The target is a GTA-gp10 family protein from Alphaproteobacteria.

Target sequence: MARQISGEVSLKVGRQVRRLRLEIGGILDLEDHFDMGLVPLLTTRLPECRLGDLAALLVAMTGGAPADEGARRTAAADIHEAGIATAAKAIARCLELTFSGSECSPVVEESVGKKPVRGRRAPSHPT

Starting nanobody, numbered sequentially along its chain: QVQLQESGGGLVQAGGSLRLSCAASGNTFSTSLMGWYRQAPGKEREFVAAIFRNGSTYYADSVKGRFTISRDNAKNTVYLQMNSLKPEDTAVYYCASIPSFYWGQGTQVTVSS

Folding the sequences together gives this model.
Amino acid sequence: MARQISGEVSLKVGRQVRRLRLEIGGILDLEDHFDMGLVPLLTTRLPECRLGDLAALLVAMTGGAPADEGARRTAAADIHEAGIATAAKAIARCLELTFSGSECSPVVEESVGKKPVRGRRAPSHPT
Amino acid sequence: QVQLQESGGGLVQAGGSLRLSCAASGNTFSTSLMGWYRQAPGKEREFVAAIFRNGSTYYADSVKGRFTISRDNAKNTVYLQMNSLKPEDTAVYYCASIPSFYWGQGTQVTVSS
């Protein structure tokens, strides 16, 4: 499968690779942390490109709790080491993959069991 | 790599209508979500409307019922139909990809009273 299988994105931090994936639990944790829904987060908050916000996203994408200040500080250091633009691109790609899977219906797990018939099976596969 | 080009702006009287277009070009453009933003002189850029690839839409409260965002995925183009325009709608309107935030150059909309 391609690099983007299962909504996973790689981010190189020094010699290590972080695997980014945003699951339902991570989405709920982000909504709690930001005290806003996911769509307002994407449309009104994220364009500000704040390092603290990118760090919270990276924490959620690596299986941590974005409310954990220590985790956010570590994520901010990773972002700085990887390069802010590089990390922001990886975070954005992870979000795009996450929402491509849910556009046709709320959180559909159609990538399991059968080959993902993209065009978002509203019988137009995700493309 | 990805380019967004807005068109359709202009001068219109209050109560009038305009339709903006945003054409995306480039072969690596990932467009789950596209949006329109606007910036009036001396103000911060603000969200106007967004549309998902599947056609679901989301609007700022200030434009609900007057503006309609739509999308033609075959043409990689997003539209903003603006009706019942008010002087407060005067701004430069920008198309953006979300969440990667590639921005177009903007198109001026001026609504005279």

All structures and binding changes described here are computed predictions, not observations.

Q: Does it help or hurt to give the binder serine in place of Ala50, isoleucine in place of Arg53, serine in place of Tyr58 and methionine in place of Phe101? On the target, Ala50 grazes Thr43, Tyr58 meets Val39 and Phe101 covers Leu46 and Pro47; Arg53 has no stable partner.

A: It hurts predicted binding greatly. The binder shifts, Met101 loses target Leu46, and Ser58 only brushes Val39. Removing two aromatic rings from nonpolar surface is a plausible cause, though no edit is isolated.

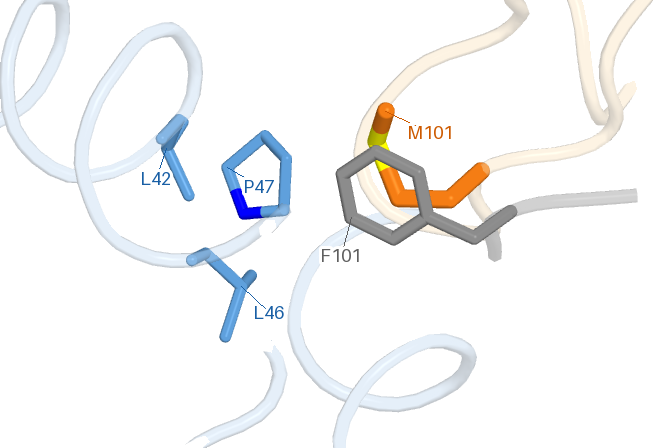
Methionine (orange) in place of Phe101 (gray), with target Leu42, Leu46 and Pro47 in blue. Each close-up shows one of several predicted models, with close polar atoms joined by dashes; the description keeps to bonds found in a majority of the models.

Q: Would a variant with threonine in place of Ser32, which skims target Glu96 and Ser100, beat the starting design?

A: Probably not; they are predicted to be even. Thr32 only skims Glu96, so its extra methyl group seems to add little.

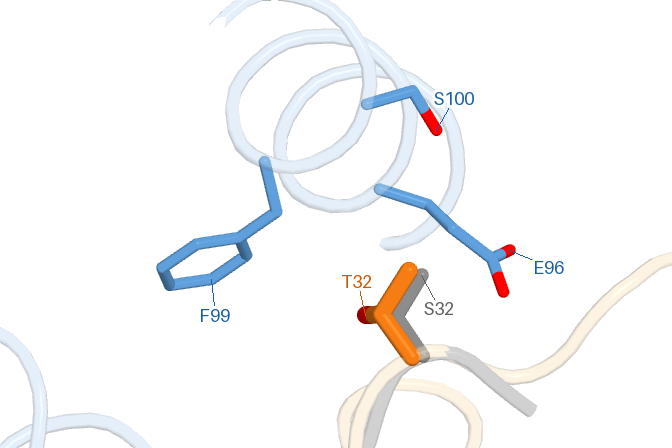
Threonine in place of Ser32, near target Glu96, Phe99 and Ser100.

Q: What happens with threonine in place of Ser30 and asparagine in place of both Tyr58 and Tyr102? Only Tyr58 steadily touches the target, at Val39.

A: Predicted binding deteriorates. Asn58 still meets Val39 and the other two remain unengaged. The binder moves, but the contacts do not explain the loss.

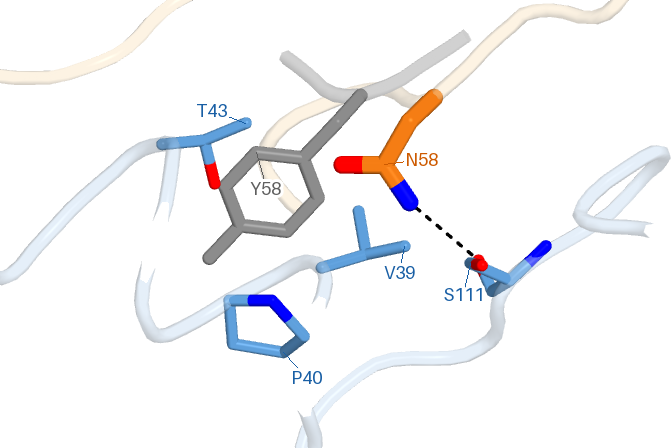
Asparagine in place of Tyr58, near target Val39, Pro40 and Thr43.

Q: Is binding tighter, looser or the same with valine in place of Asn54, which lies against target Glu103 and hydrogen-bonds to its backbone?

A: About the same, as modelled, so the starting design remains the incumbent. Val54 keeps the contact without the hydrogen bond, suggesting that this bond to a target loop is worth little.

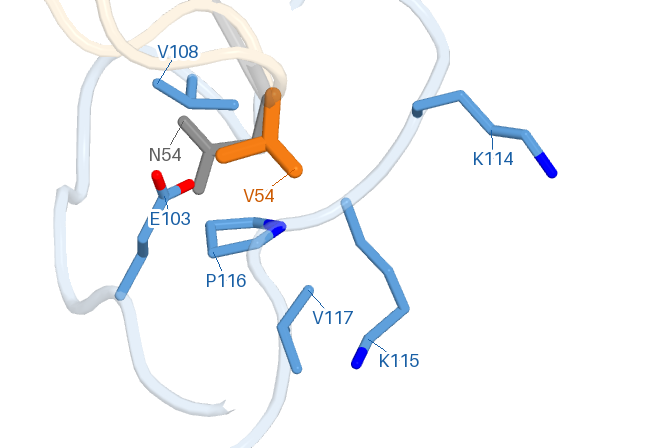
Valine in place of Asn54, with target residues including Glu103 and Val108.

Q: Does leucine in place of binder Pro99 help or hurt? This CDR3 proline rests against Ala92, Leu95 and Glu96 on a target helix.

A: It is predicted to help, and the variant becomes the incumbent. Leu99 keeps Ala92 and Glu96 and trades Leu95 for target Phe99. As the binder resettles, its Ser32, Leu33 and Phe101 gain target Glu96, Leu42 and Cys49 respectively, while Tyr37 loses Pro47 and Ile98 loses Leu42. A longer nonpolar side chain or a freer backbone may seat the loop better.

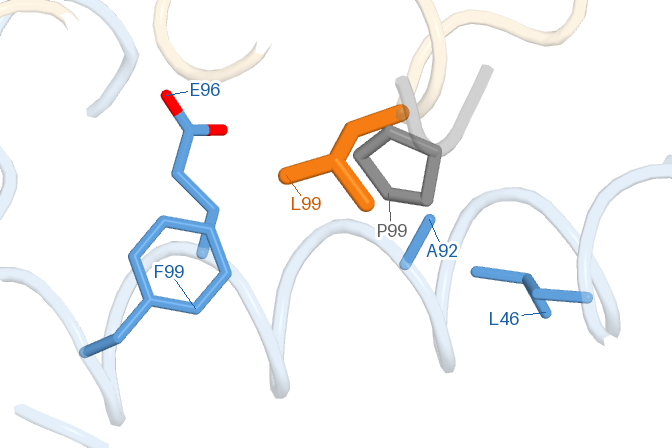
Leucine in place of Pro99, near target Leu46, Ala92, Glu96 and Phe99.

Q: Would aspartate in place of both Phe29 and Thr31, with asparagine in place of Tyr58, beat the incumbent? The first two have no lasting contact, and Tyr58 meets target Val39.

A: Probably not; the prediction is a tie. Neither aspartate engages the target and Asn58 retains Val39, which may be why little changes.

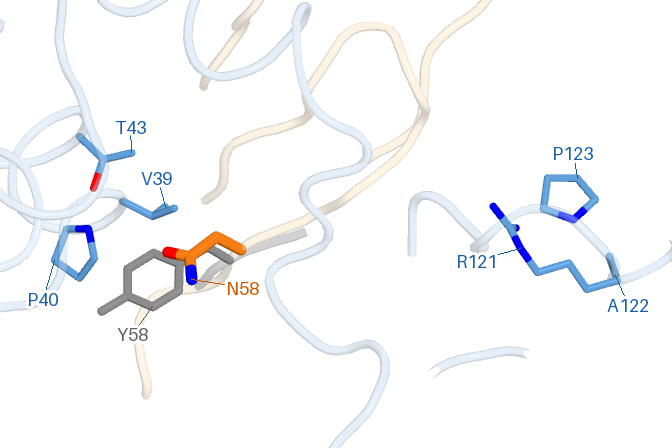
Asparagine in place of Tyr58, with target residues including Val39, Pro40 and Thr43.

Q: What happens with aspartate in place of Phe29, threonine in place of Ser56 and phenylalanine in place of Leu99? Only the leucine holds the target, at Ala92, Glu96 and Phe99.

A: Predicted binding improves, and all three edits carry forward. Binder Phe99 spans target Leu42, Leu46, Ala92, Leu95 and Glu96. Asp29 grazes Glu96, Thr56 stays free, and binder Ser30 loses a hydrogen bond to Glu96. The ring may fill a hydrophobic groove between helices, though this variant alone cannot assign credit.

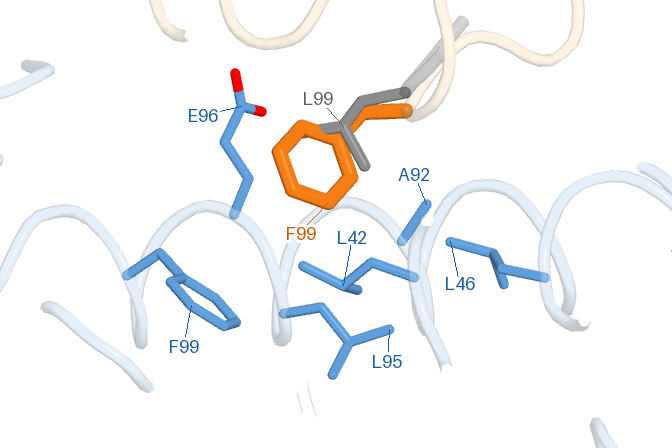
Phenylalanine in place of Leu99, among target Leu42, Leu46, Ala92 and Leu95.

Q: Tighter, looser or the same with tryptophan in place of Phe52, histidine in place of Asn54 and tyrosine in place of Ile98? Phe52 meets target Phe99, Asn54 is now unengaged, and Ile98 brushes target Leu42, Thr43, Leu46 and Pro47.

A: Much looser, by prediction. The new residues touch target Phe99, Glu103 and Thr43 respectively, but binder Leu33 loses Leu42 and binder Arg45 loses its salt bridge to Glu48. The added bulk may displace the binder.

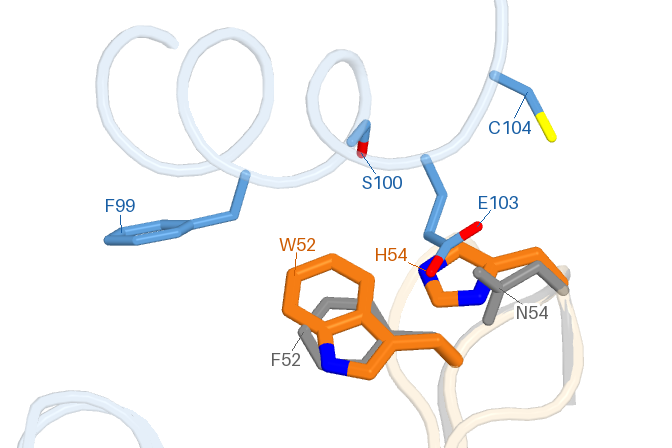
Tryptophan in place of Phe52 and histidine in place of Asn54, near target Phe99 and Glu103.

Q: Does it help or hurt to put histidine in place of Ser30, serine in place of Thr56, asparagine in place of Tyr58 and leucine in place of Phe101? The first two lack stable partners; Tyr58 meets target Val39, and Phe101 meets target Leu46, Cys49, Ala88 and Ala92.

A: It helps in the model, giving a new incumbent. His30 lies against target Arg93 and Glu96, hydrogen-bonding to the latter, while Asn58 and Leu101 keep their predecessors' partners. Binder Phe47 gains Thr44, though binder Ser32 and Phe99 ease off Glu96 and Ala92. The new polar contact and leucine's fit could both contribute.

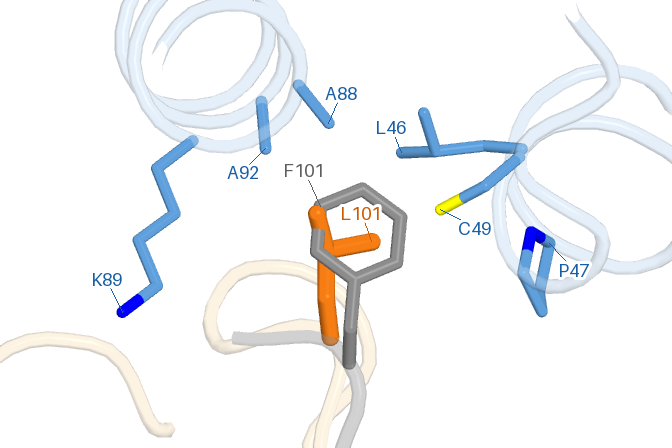
Leucine in place of Phe101, among target Leu46, Cys49, Ala88 and Ala92.

Q: Would leucine in place of binder Phe99, now against target Leu42, Leu95 and Glu96, beat the incumbent?

A: Probably not; it is predicted to fall far short. Leu99 misses Leu42, and binder His30 loses its hydrogen bond to Glu96. This lone edit shows that the ring matters, probably because it reaches both helices.

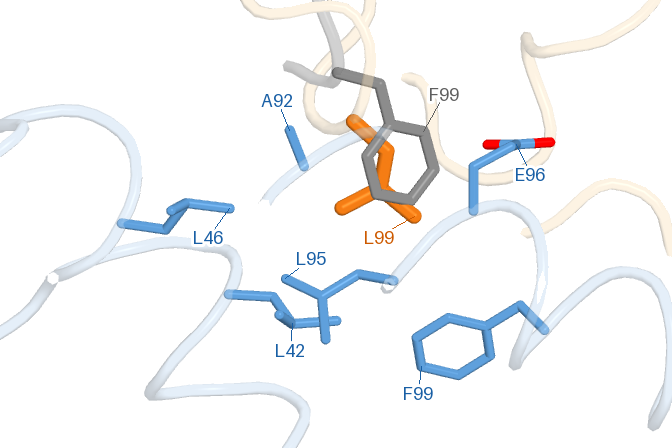
Leucine in place of binder Phe99, near target Leu42, Leu95 and Glu96.

Q: What happens with tryptophan in place of Phe52, phenylalanine in place of Asn54 and glutamine in place of Leu101? On the target, Phe52 meets Val39 and Phe99, Asn54 grazes Glu103, and Leu101 sits among Leu46, Cys49, Ala88 and Ala92.

A: Computed binding deteriorates sharply. Trp52 leaves Val39 for target Leu42 and Thr127, Phe54 skims target His125, and Gln101 gives up Leu46 and Cys49 while gaining target Lys89. An amide may suit that nonpolar pocket poorly, and tryptophan may be too large for its site.

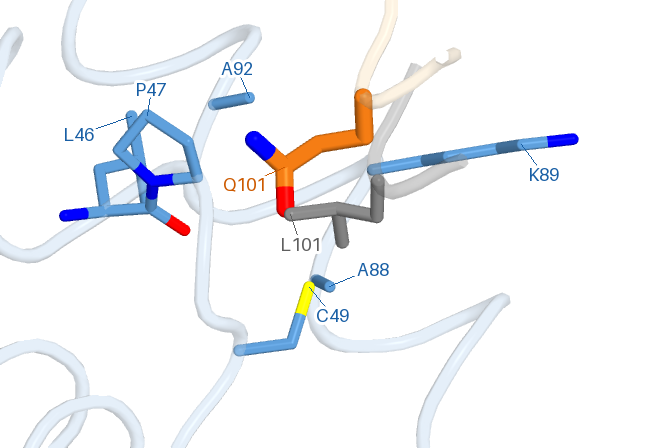
Glutamine in place of Leu101, near target Leu46, Ala88, Lys89 and Ala92.

Q: Tighter, looser or the same with glycine in place of Asp29, tryptophan in place of Leu33 and phenylalanine in place of Leu101? Asp29 brushes target Glu96, Leu33 meets target Leu42, and Leu101 occupies the pocket by target Cys49.

A: Far looser, as computed. Trp33 exchanges Leu42 for target Val39, Thr43 and Phe99, and Phe101 adds target Pro47. However, binder His30 loses Glu96 and binder Phe52 loses Val39. The larger rings seem to gain contacts by disturbing more useful ones.

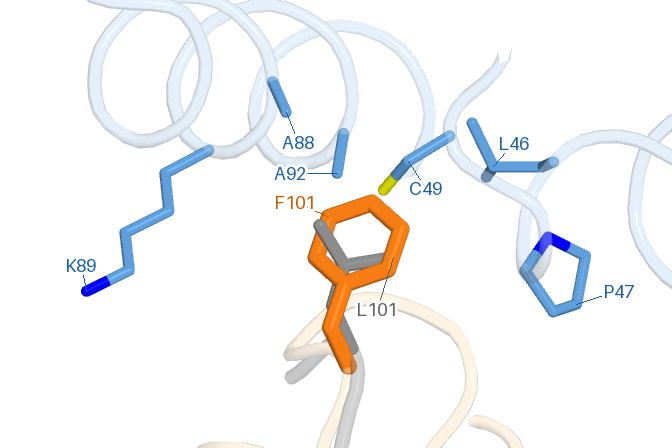
Phenylalanine in place of Leu101, near target Leu46, Pro47 and Cys49.

Q: Does it help or hurt to give the binder proline in place of His30, isoleucine in place of Phe99 and phenylalanine in place of Leu101? The histidine holds target Arg93 and Glu96, the phenylalanine bridges Leu42 and Leu95, and the leucine fills the Cys49 pocket.

A: It is expected to hurt badly. Pro30 makes no stable contact and Ile99 reaches only target Ala92 and Glu96, although Phe101 adds target Pro47 and Lys89. Losing both the hydrogen bond and the bridge probably outweighs those additions.

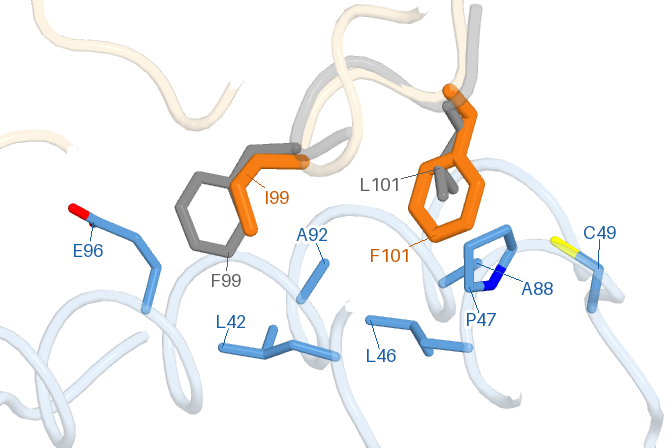
Phenylalanine in place of Leu101 and isoleucine in place of binder Phe99, near target Leu46, Ala92 and Glu96.

Q: Would glutamine in place of Asn54, which lightly touches target Glu103, beat the incumbent?

A: Probably not; predicted binding is level. Gln54 only brushes target Ser105, Pro106 and Val107, apparently swapping one marginal contact for another.

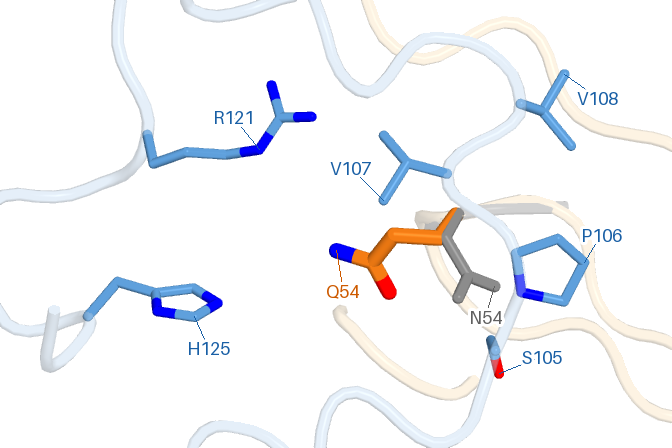
Glutamine in place of Asn54, near target Ser105, Pro106 and Val107.

Q: What happens with glutamate in place of Asp29, histidine in place of Ser32 and methionine in place of Leu33? In this CDR1 trio, the first two graze target Glu96 and the third meets target Leu42.

A: Modelled binding weakens. His32 hydrogen-bonds to Glu96 and Met33 keeps Leu42, but binder Phe47 and Phe52 lose target Thr44 and Val39. The new bond seemingly fails to repay the lost packing.

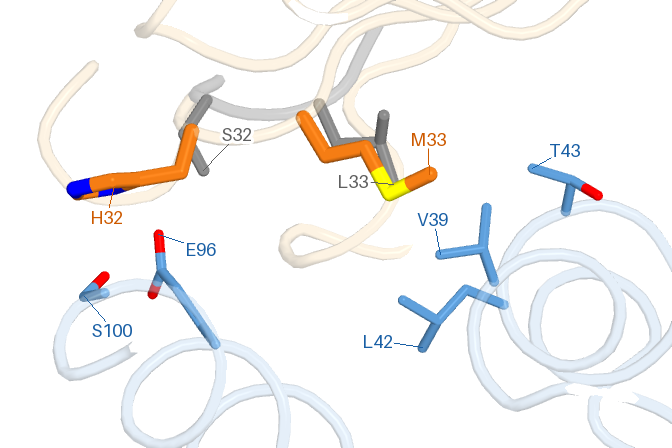
Histidine in place of Ser32 and methionine in place of Leu33, near target Leu42 and Glu96.

Q: Tighter, looser or the same with isoleucine in place of Ala50, a CDR2 residue just within reach of target Thr43?

A: Much looser, the model predicts. Ile50 presses against Thr43, while binder Phe47 and Phe52 come away from target Thr44 and Val39. The branched side chain probably acts as a wedge.

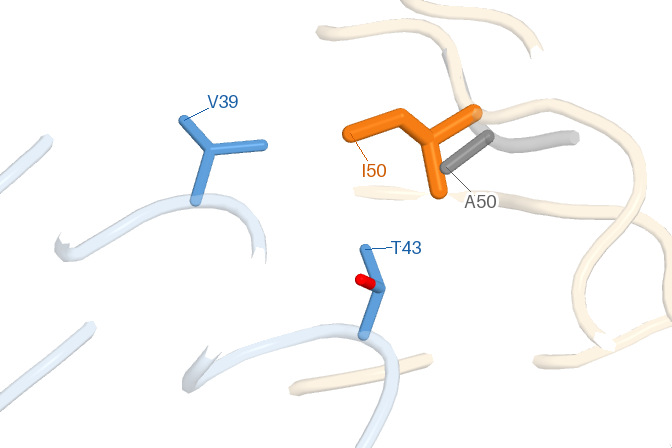
Isoleucine in place of Ala50, near target Val39 and Thr43.

Q: Does it help or hurt to put glutamate in place of Asp29, threonine in place of Ser32, tyrosine in place of Phe52 and arginine in place of Leu101? The first two skim target Glu96, Phe52 meets target Val39 and Phe99, and Leu101 meets target Leu46, Cys49, Ala88 and Ala92.

A: It hurts predicted binding severely. Thr32 hydrogen-bonds to Glu96, but Tyr52 loses Val39 and Arg101 retains only Cys49. A charge at a nonpolar pocket is a likely contributor.

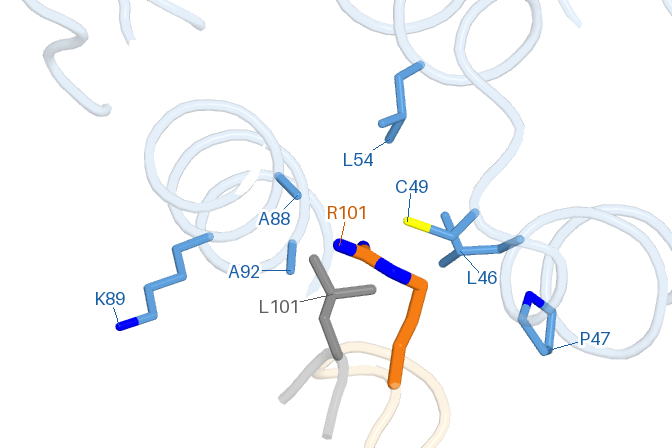
Arginine in place of Leu101, near target Leu46, Cys49, Ala88 and Ala92.

Q: Which design is best overall?

A: The incumbent carrying Asp29, His30, Asn58, Phe99 and Leu101, which is predicted to bind far better than the start, with a confidently modelled interface.

Its sequence: QVQLQESGGGLVQAGGSLRLSCAASGNTDHTSLMGWYRQAPGKEREFVAAIFRNGSTNYADSVKGRFTISRDNAKNTVYLQMNSLKPEDTAVYYCASIFSLYWGQGTQVTVSS

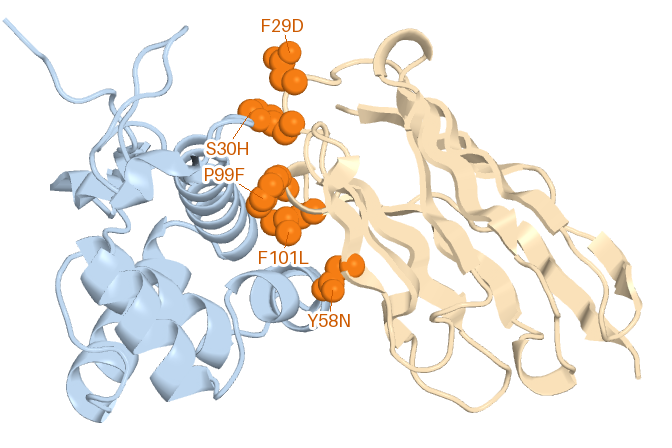
The final complex, with the target pale blue, the binder pale orange and side chains that differ from the start as orange spheres.

Q: What does this target want from a binder?

A: The predictions favor well-fitted nonpolar side chains against its helices. The clearest preference is phenylalanine at binder position 99, bridging target Leu42 and Leu95. Leucine at 101, in the pocket by target Cys49, and histidine at 30, bonded to target Glu96, also look favorable, though neither is tested alone. Binder Leu33 and Phe52 cover target Leu42, Val39 and Phe99. From the framework, Tyr37 hydrogen-bonds to the backbone of target Thr43, Phe47 meets Thr43 and Thr44, and Trp103 meets Pro47.

Binder positions 54 and 58 appear more tolerant. The predictions argue against a smaller side chain at 99 or bulk at 50 and, from combined edits only, against polar or charged residues at 101 and tryptophan at 33 or 52. Extra contacts tend not to pay when they displace existing ones.